# Minibinder edits against Porphyromonas gingivalis superoxide dismutase

The target was superoxide dismutase [Mn/Fe] from Porphyromonas gingivalis.

Target sequence: MTHELISLPYAVDALAPVISKETVEFHHGKHLKTYVDNLNKLIIGTEFENADLNTIVQKSEGGIFNNAGQTLNHNLYFTQFRPGKGGAPKGKLGEAIDKQFGSFEKFKEEFNTAGTTLFGSGWVWLASDANGKLSIEKEPNAGNPVRKGLNPLLGFDVWEHAYYLTYQNRRADHLKDLWSIVDWDIVESRY

Starting binder: QELTPAEQLFQKFMRQLERWVQDVKRLKKFDLEEMEKQMELGIEQFAEQVRALGGLPEEEFEQLMRRARRESAERLAELERKQEQ

Predicted complex (target, then binder):
């Protein structure tokens, strides 16, 4: 199976100023492309040669896992945003957030705190279990909740390449601003 | 003088640690036990990076890890003092 670099569902400048054109060009066009190319190279001749991406992330180790995990992470990341969206979840996910976290605003505060306090590089994820119970997961490096048997719903990238051109060392400002471009219809569809 | 690859990794770890501490200190509140867990994960990541270099004598690796743990412990104490204020 050949894994492909996803096409962006928007123009490279559409998420500016939250995610600048230059950031999208490097992040999608260089970093994600490299993860995909490495993944395709590394799986040749292995038990994962014809496996789908989720299976590879769940079962692989080492370099295969690192490239597969980052491919999955970025595929979810780039497809959850749309220009001019934001707002709040209104469906079953919104109800679950209100019930479990008290409010959407409290959920955002907890999520941003988790991303700010993750040491080093990685991802912060909203995930659900088989019963629809939500959790906020700190995933270092290439980690993704699918390795824990969880369903990833929304992920923010806290690798410096995700924000350094616009925010430099201000990770918290990056996380605060990302909420304005989240497409909650897409995130809900993952629930 | 040029830094060895191991010293370059240590300096990178120190920059990450210092930036992270400043981010945590800007928060309205934080859980000290969780911050300690995050610091330990950072030390483990640093250890993996140093081991991946290969060829470093165990004595030098242990000295480097003692430095990383000492610096981390100092910053954890700093966070503890911040939380008590």
């Amino acid at each position: 199976m050949t894994h492909e670099l996803i096409s962006l569902p928007y123009a490279v400048d559409a998420l500016a100023p939250v995610i600048s054109k230059e950031t999208v060009e490097f992040h999608h066009g260089k970093h994600l492309k490299t993860y995909v190319d490495n993944l395709n190279k590394l799986i040749i001749g292995t038990e994962f040669e014809n496996a789908d991406l989720n299976t590879i992330v769940q079962k692989s180790e080492g370099g295969i896992f690192n490239n597969a995990g980052q491919t999955l992470n970025h595929n979810l990341y780039f497809t959850q945003f749309r220009p001019g969206k934001g707002g709040a979840p209104k469906g079953k996910l919104g109800e679950a957030i209100d019930k479990q976290f008290g409010s959407f605003e409290k959920f955002k505060e907890e999520f941003n705190t988790a991303g700010t306090t993750l040491f080093g590089s990685g991802w912060v994820w909203l995930a659900s279990d088989a019963n629809g119970k939500l959790s906020i997961e700190k995933e270092p490096n290439a980690g993704n909740p699918v390795r824990k048997g969880l369903n990833p719903l929304l992920g923010f990238d806290v690798w410096e390449h995700a924000y350094y051109l616009t925010y430099q060392n201000r990770r918290a400002d990056h996380l605060k601003d990302l909420w304005s471009i989240v497409d909650w219809d897409i995130v809900e569809s993952r629930y | 003088q040029e830094l060895t690859p191991a010293e370059q990794l240590f300096q990178k770890f120190m920059r990450q640690l210092e930036r992270w501490v400043q981010d945590v200190k800007r928060l309205k509140k934080f859980d000290l036990e969780e911050m300690e867990k995050q610091m330990e994960l950072g030390i483990e990541q640093f250890a993996e990076q140093v081991r991946a270099l290969g060829g470093l004598p165990e004595e030098e690796f242990e000295q480097l890890m003692r430095r990383a743990r000492r610096e981390s412990a100092e910053r954890l104490a700093e966070l503890e003092r911040k939380q008590e204020q």

All structures and outcomes below were predicted by computation, and none was checked in the laboratory.

## W20A/M35L/Q38T

In the starting binder, the first template, Trp20 on helix 1 lay against target Thr117 and Phe119 and hydrogen-bonded to the Thr117 backbone. On helix 2, Met35 touched target Thr117, while Gln38 contacted Thr117 and Leu118 and hydrogen-bonded to the Phe119 backbone. With Ala, Leu and Thr in their respective places, predicted binding was greatly reduced. The variant could not be placed reliably. Losing the large indole ring may have mattered, but the edits were not separated.

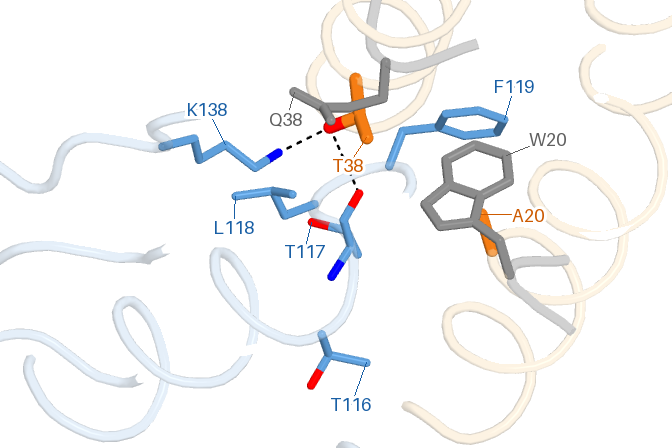
Q38T and W20A near target Thr117, Leu118 and Phe119, with old side chains gray, new ones orange and target residues blue. These views use one predicted model apiece and draw its polar contacts as dashes; some don't hold up in repeat predictions, and the text doesn't count them.

## Q38T

This variant shortened only binder Gln38, which reached target Thr117, Leu118 and the Phe119 backbone. The modelled interface improved, and the variant became the template. Thr38 only grazed the target, but binder Gln16 gained contact with target Gly120, and binder Arg19 traded its salt bridge to Glu160 for hydrogen bonds to the Thr116 and Leu118 backbone. The benefit may have come from helix 1 settling differently.

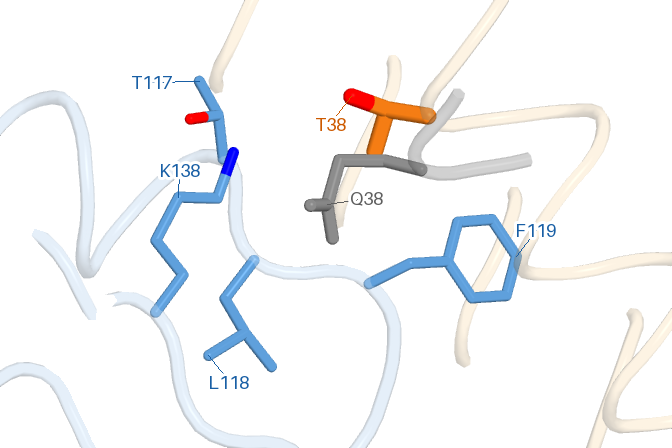
Q38T beside target Thr117, Leu118, Phe119 and Lys138.

## F13I

Binder Phe13, which rested against target Phe119 from helix 1, became isoleucine. The variant was expected to be a much weaker binder. No dependable binding arrangement emerged, suggesting that a smaller, branched side chain could not replace the contact between aromatic rings.

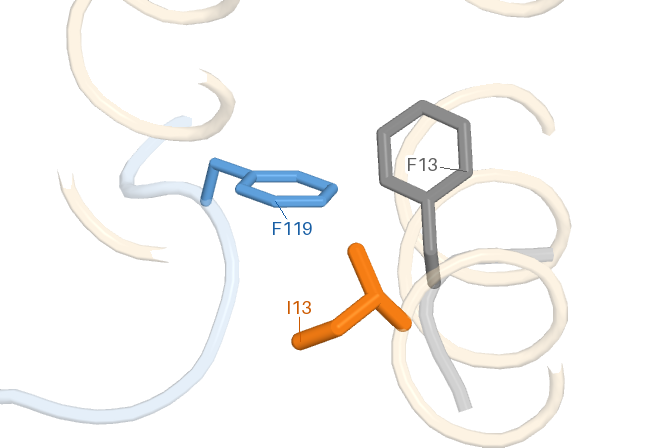
F13I beside target Phe119.

## R19H

Histidine replaced binder Arg19, which hydrogen-bonded to the target backbone at Thr116 and Leu118 and lay against Arg171 despite their shared positive charge. The modelled interface deteriorated sharply. His19 touched target Asn169 instead, probably being too short to reach the backbone groups that arginine used.

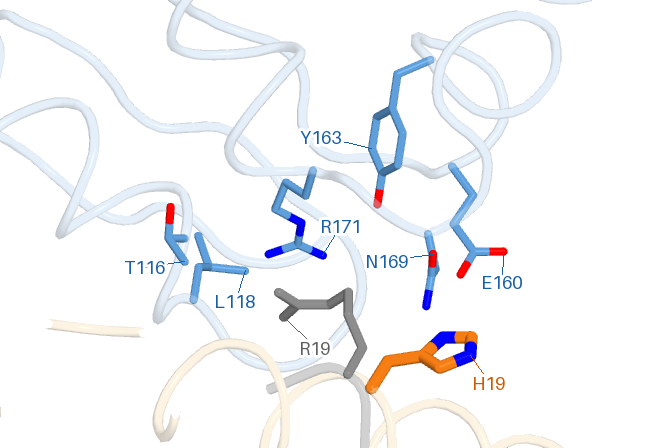
R19H among target Thr116, Leu118, Asn169 and Arg171.

## R19E

This edit reversed the charge of binder Arg19, next to target Arg171 and the Thr116 and Leu118 backbone. Predicted binding fell steeply, and the variant's position was uncertain. Although glutamate might attract Arg171, it cannot donate hydrogen bonds to backbone carbonyls, which may have counted for more.

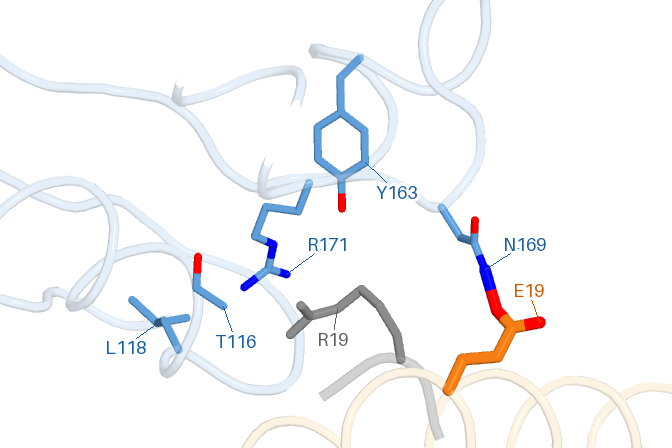
R19E near target Thr116, Leu118 and Arg171.

## D23Q

Binder Asp23, on helix 1 against target Thr116, became the longer, neutral glutamine. A much weaker binder was predicted. Gln23 kept that contact and hydrogen-bonded to the target's Asn169 backbone, but binder Arg19 gave up its backbone bonds for a salt bridge with Glu160. That rearrangement may have outweighed the new bond.

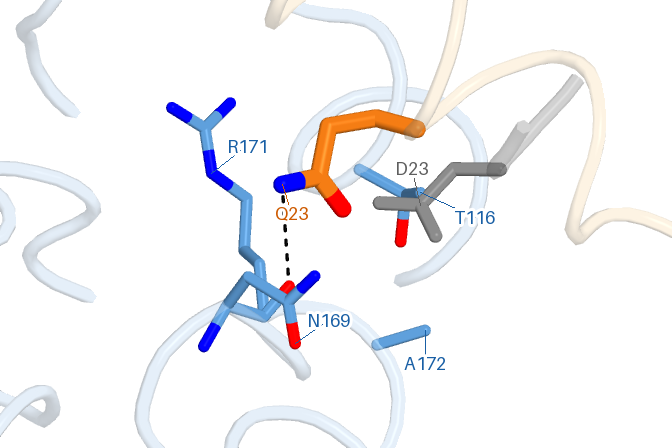
D23Q near target Thr116, Asn169, Arg171 and Ala172.

## W20Y/D23W/E34Y

Tyrosines replaced binder Trp20, which contacted target Thr117 and Phe119, and Glu34, which brushed Lys138 from helix 2. Tryptophan replaced Asp23 beside target Thr116. Predicted binding was greatly reduced, with no trustworthy placement. Crowding at position 23 was one possible cause, though no edit could be singled out.

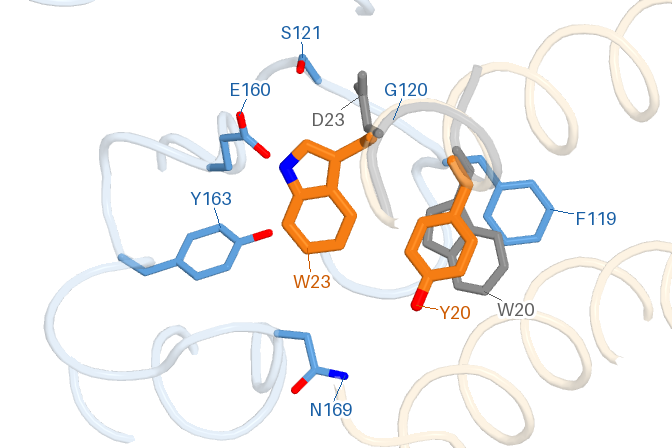
D23W and W20Y, with the old binder laid onto the new pose, near target Phe119, Glu160 and Tyr163.

## D23E

Binder Asp23, touching target Thr116, was lengthened by one carbon with its charge retained. The modelled interface deteriorated. Glu23 still met Thr116, but binder Gln16, Leu27 and Met35 lost their respective contacts with target Phe119, Thr113 and Thr117. The longer side chain may have nudged this template out of position.

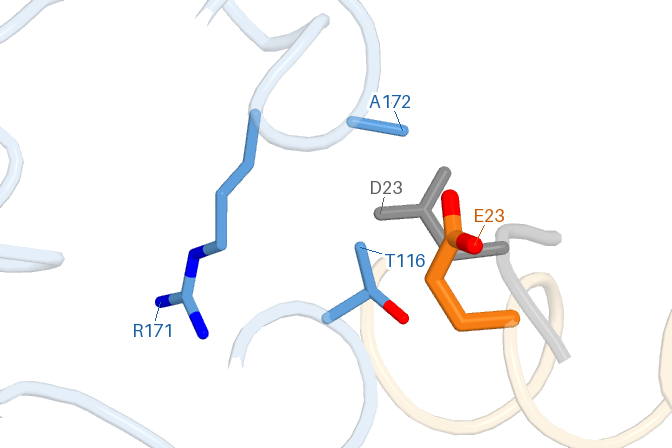
D23E near target Thr116, Arg171 and Ala172.

## R19E/W20F/T38Q

Binder Arg19, bonded to the target backbone, became glutamate; Trp20, against target Thr117 and Phe119, became phenylalanine; and Thr38, scarcely touching the target, reverted to glutamine. The combination was expected to bind far more weakly. It gave no reliable complex. R19E had done the same alone and could have been sufficient here.

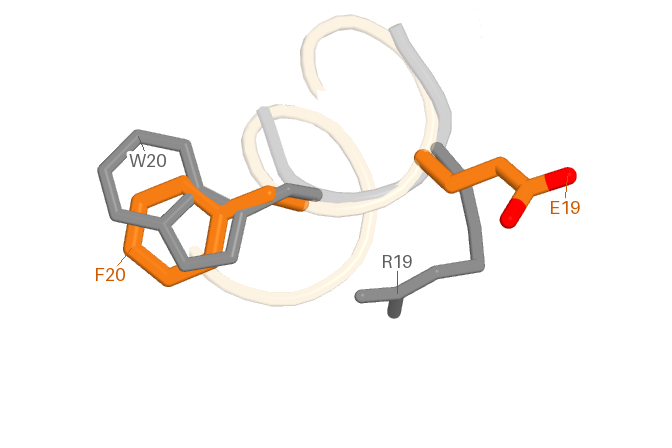
R19E and W20F, with the old binder laid onto the new pose and no target residue close enough to draw.

## Q16L/W20G/Q45V

Binder Gln16 had contacted target Phe119 and Gly120, Trp20 had covered Thr117 and Phe119, and Gln45 had skimmed Phe119 and Pro140. Changing them to Leu, Gly and Val made the modelled interface deteriorate severely. New contacts could not be assigned with confidence. Glycine removes side-chain packing and tends to destabilize helices, making it a plausible but unisolated cause.

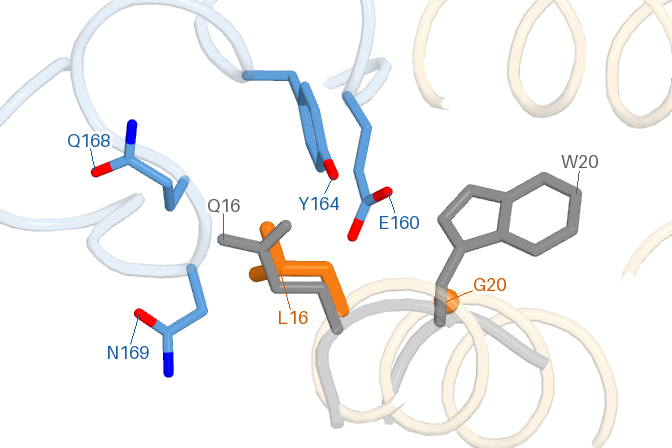
Q16L and W20G, with the old binder laid onto the new pose, near target Glu160, Tyr164, Gln168 and Asn169.

## D23M

Methionine replaced binder Asp23 beside target Thr116. Predicted binding dropped sharply, and the variant had no well-defined position. Both neutral replacements had fared worse than glutamate, suggesting that this site preferred a carboxylate.

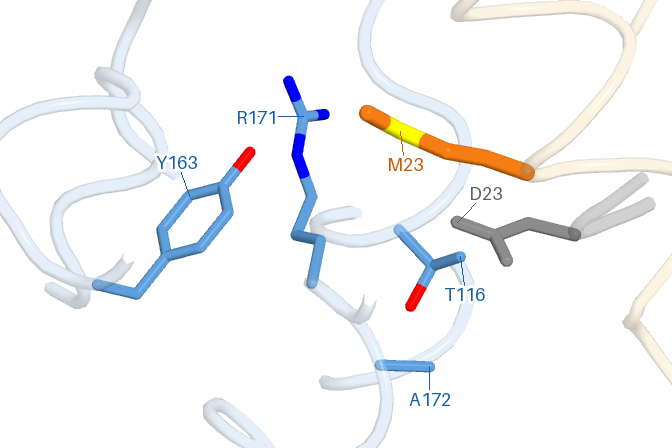
D23M near target Thr116, Tyr163, Arg171 and Ala172.

## W20F/D23E/T38Q

Phenylalanine replaced binder Trp20 over target Thr117 and Phe119, glutamate replaced Asp23 beside Thr116, and glutamine replaced the loosely engaged Thr38. Predicted binding improved, and all three edits entered the template.

Phe20 preserved the packing without tryptophan's hydrogen bond, and Glu23 stayed against target Thr116. Gln38 recovered its contacts with target Thr117 and Leu118 and its bond to the Phe119 backbone. Since D23E alone had been unfavorable and Thr38 had earlier beaten glutamine, the edits may have depended on one another, perhaps with the smaller ring making room.

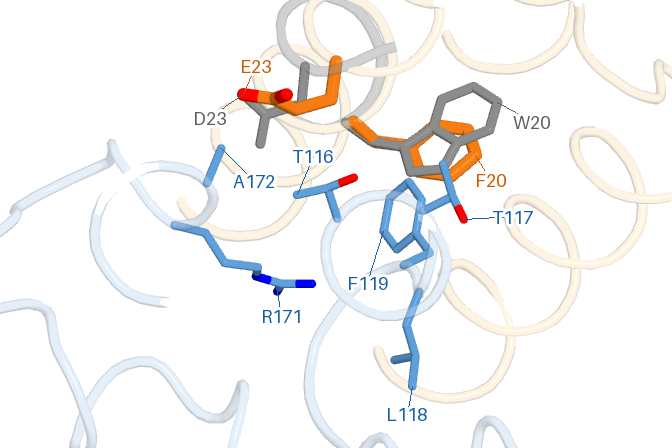
W20F and D23E near target Thr116, Thr117, Phe119 and Arg171.

## Q16E

Binder Gln16, on helix 1 against target Phe119, became the similarly shaped but negative glutamate. This variant was expected to be a stronger binder and became the template. Glu16 kept the Phe119 contact, met Gly120 and hydrogen-bonded to its backbone, and formed a salt bridge with target Arg171. These gains apparently outweighed repulsion from nearby target Glu160.

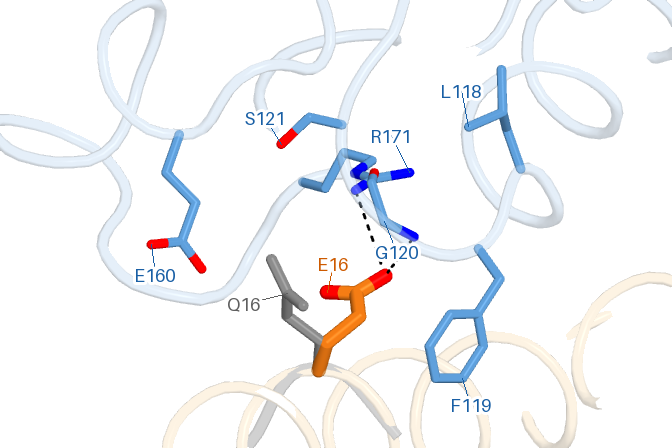
Q16E among target Phe119, Gly120, Glu160 and Arg171.

## Q38N

Binder Gln38, lying along target Thr117 and Leu118 and bonded to the Phe119 backbone, was shortened to asparagine. The modelled interface deteriorated greatly. Asn38 made only glancing contacts, and binder Glu23 lost its hold on target Arg171. Shorter reach was an incomplete explanation, because threonine had helped earlier. This template may have relied more on Gln38.

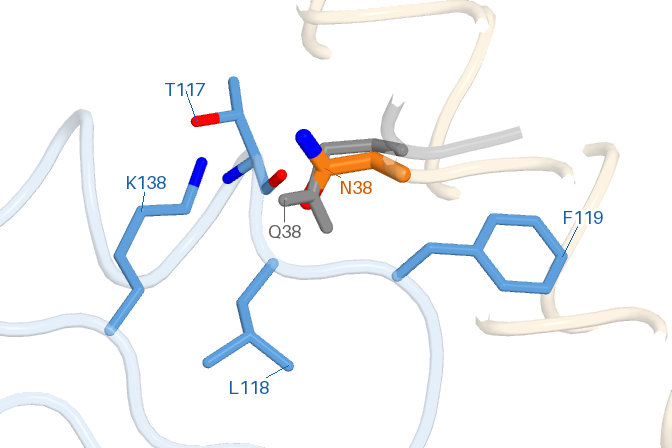
Q38N beside target Thr117, Leu118, Phe119 and Lys138.

## E23W/E34W/Q38Y

In the template, binder Glu23 touched target Thr116 and hydrogen-bonded to the Arg171 and Ala172 backbone, Glu34 formed a salt bridge with Lys138, and Gln38 bonded to the Phe119 backbone. Substituting Trp, Trp and Tyr greatly reduced predicted binding. No convincing placement remained, possibly because bulky rings could not reproduce these polar contacts.

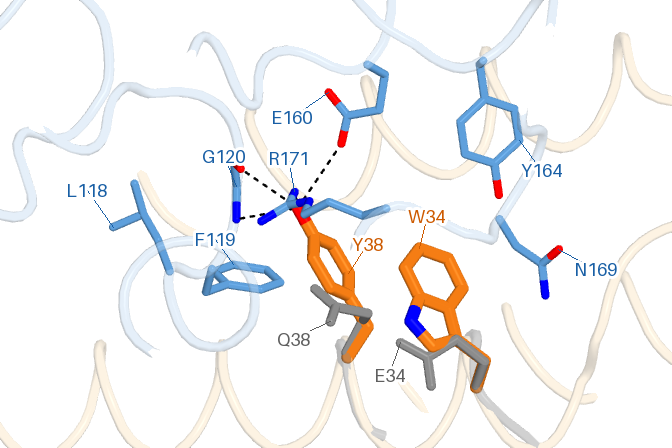
Q38Y and E34W, with the old binder laid onto the new pose, near target Leu118, Phe119 and Arg171.

## E16I/F20I/Q22T

Isoleucines replaced binder Glu16, which engaged target Phe119, Gly120 and Arg171, and Phe20, which covered Thr117 and Phe119. Threonine replaced Gln22, which just reached target Asn169. Predicted binding was reduced. Both isoleucines still met Phe119, but position 16 lost its salt bridge and backbone bond, and Thr22 made no consistent contact. The lost polar interactions were a plausible cause, though the edits were not tried separately.

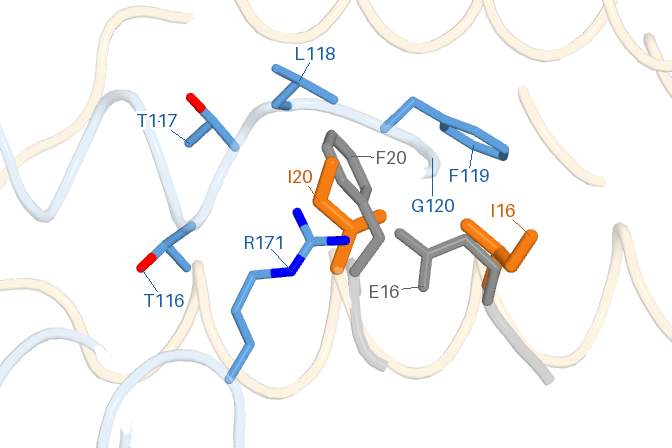
E16I and F20I near target Thr117, Phe119, Gly120 and Arg171.

## Q16E/W20F/D23E: the final design

The best design carried Q16E/W20F/D23E, with position 38 back at its original glutamine. Its interface was modelled with confidence, and it was expected to be a much stronger binder than the start.

Final binder: QELTPAEQLFQKFMRELERFVQEVKRLKKFDLEEMEKQMELGIEQFAEQVRALGGLPEEEFEQLMRRARRESAERLAELERKQEQ

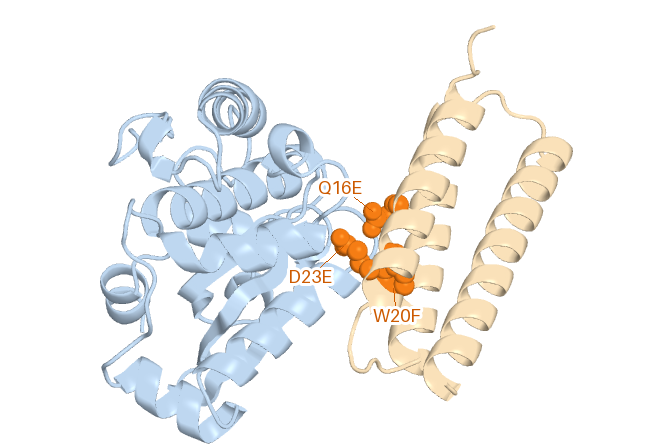
The whole final complex, with the target pale blue, the binder pale orange and the Q16E/W20F/D23E side chains as orange spheres.

The predictions favored a hydrophobic cluster around target Phe119, formed by binder Phe13, Leu17, Phe20 and Met39, with aromatic rings at 13 and 20 and Met35 against neighboring Thr117. Around this cluster they favored polar side chains that reached the target backbone: Glu16 to Gly120, Arg19 to Thr116, Glu23 to Arg171 and Ala172, and Gln38 to Phe119. Binder Glu16 also paired with target Arg171, and Glu34 with Lys138, although position 34 was never edited alone.

The predictions argued against isoleucine at 13, histidine or glutamate at 19, neutral residues at 23 and asparagine at 38. Combinations with a tiny residue at 20 or bulky aromatics at 23, 34 and 38 also fared poorly. Glu23 and Gln38 were favored together with Phe20, whereas Asp23 and Thr38 were preferred alongside Trp20.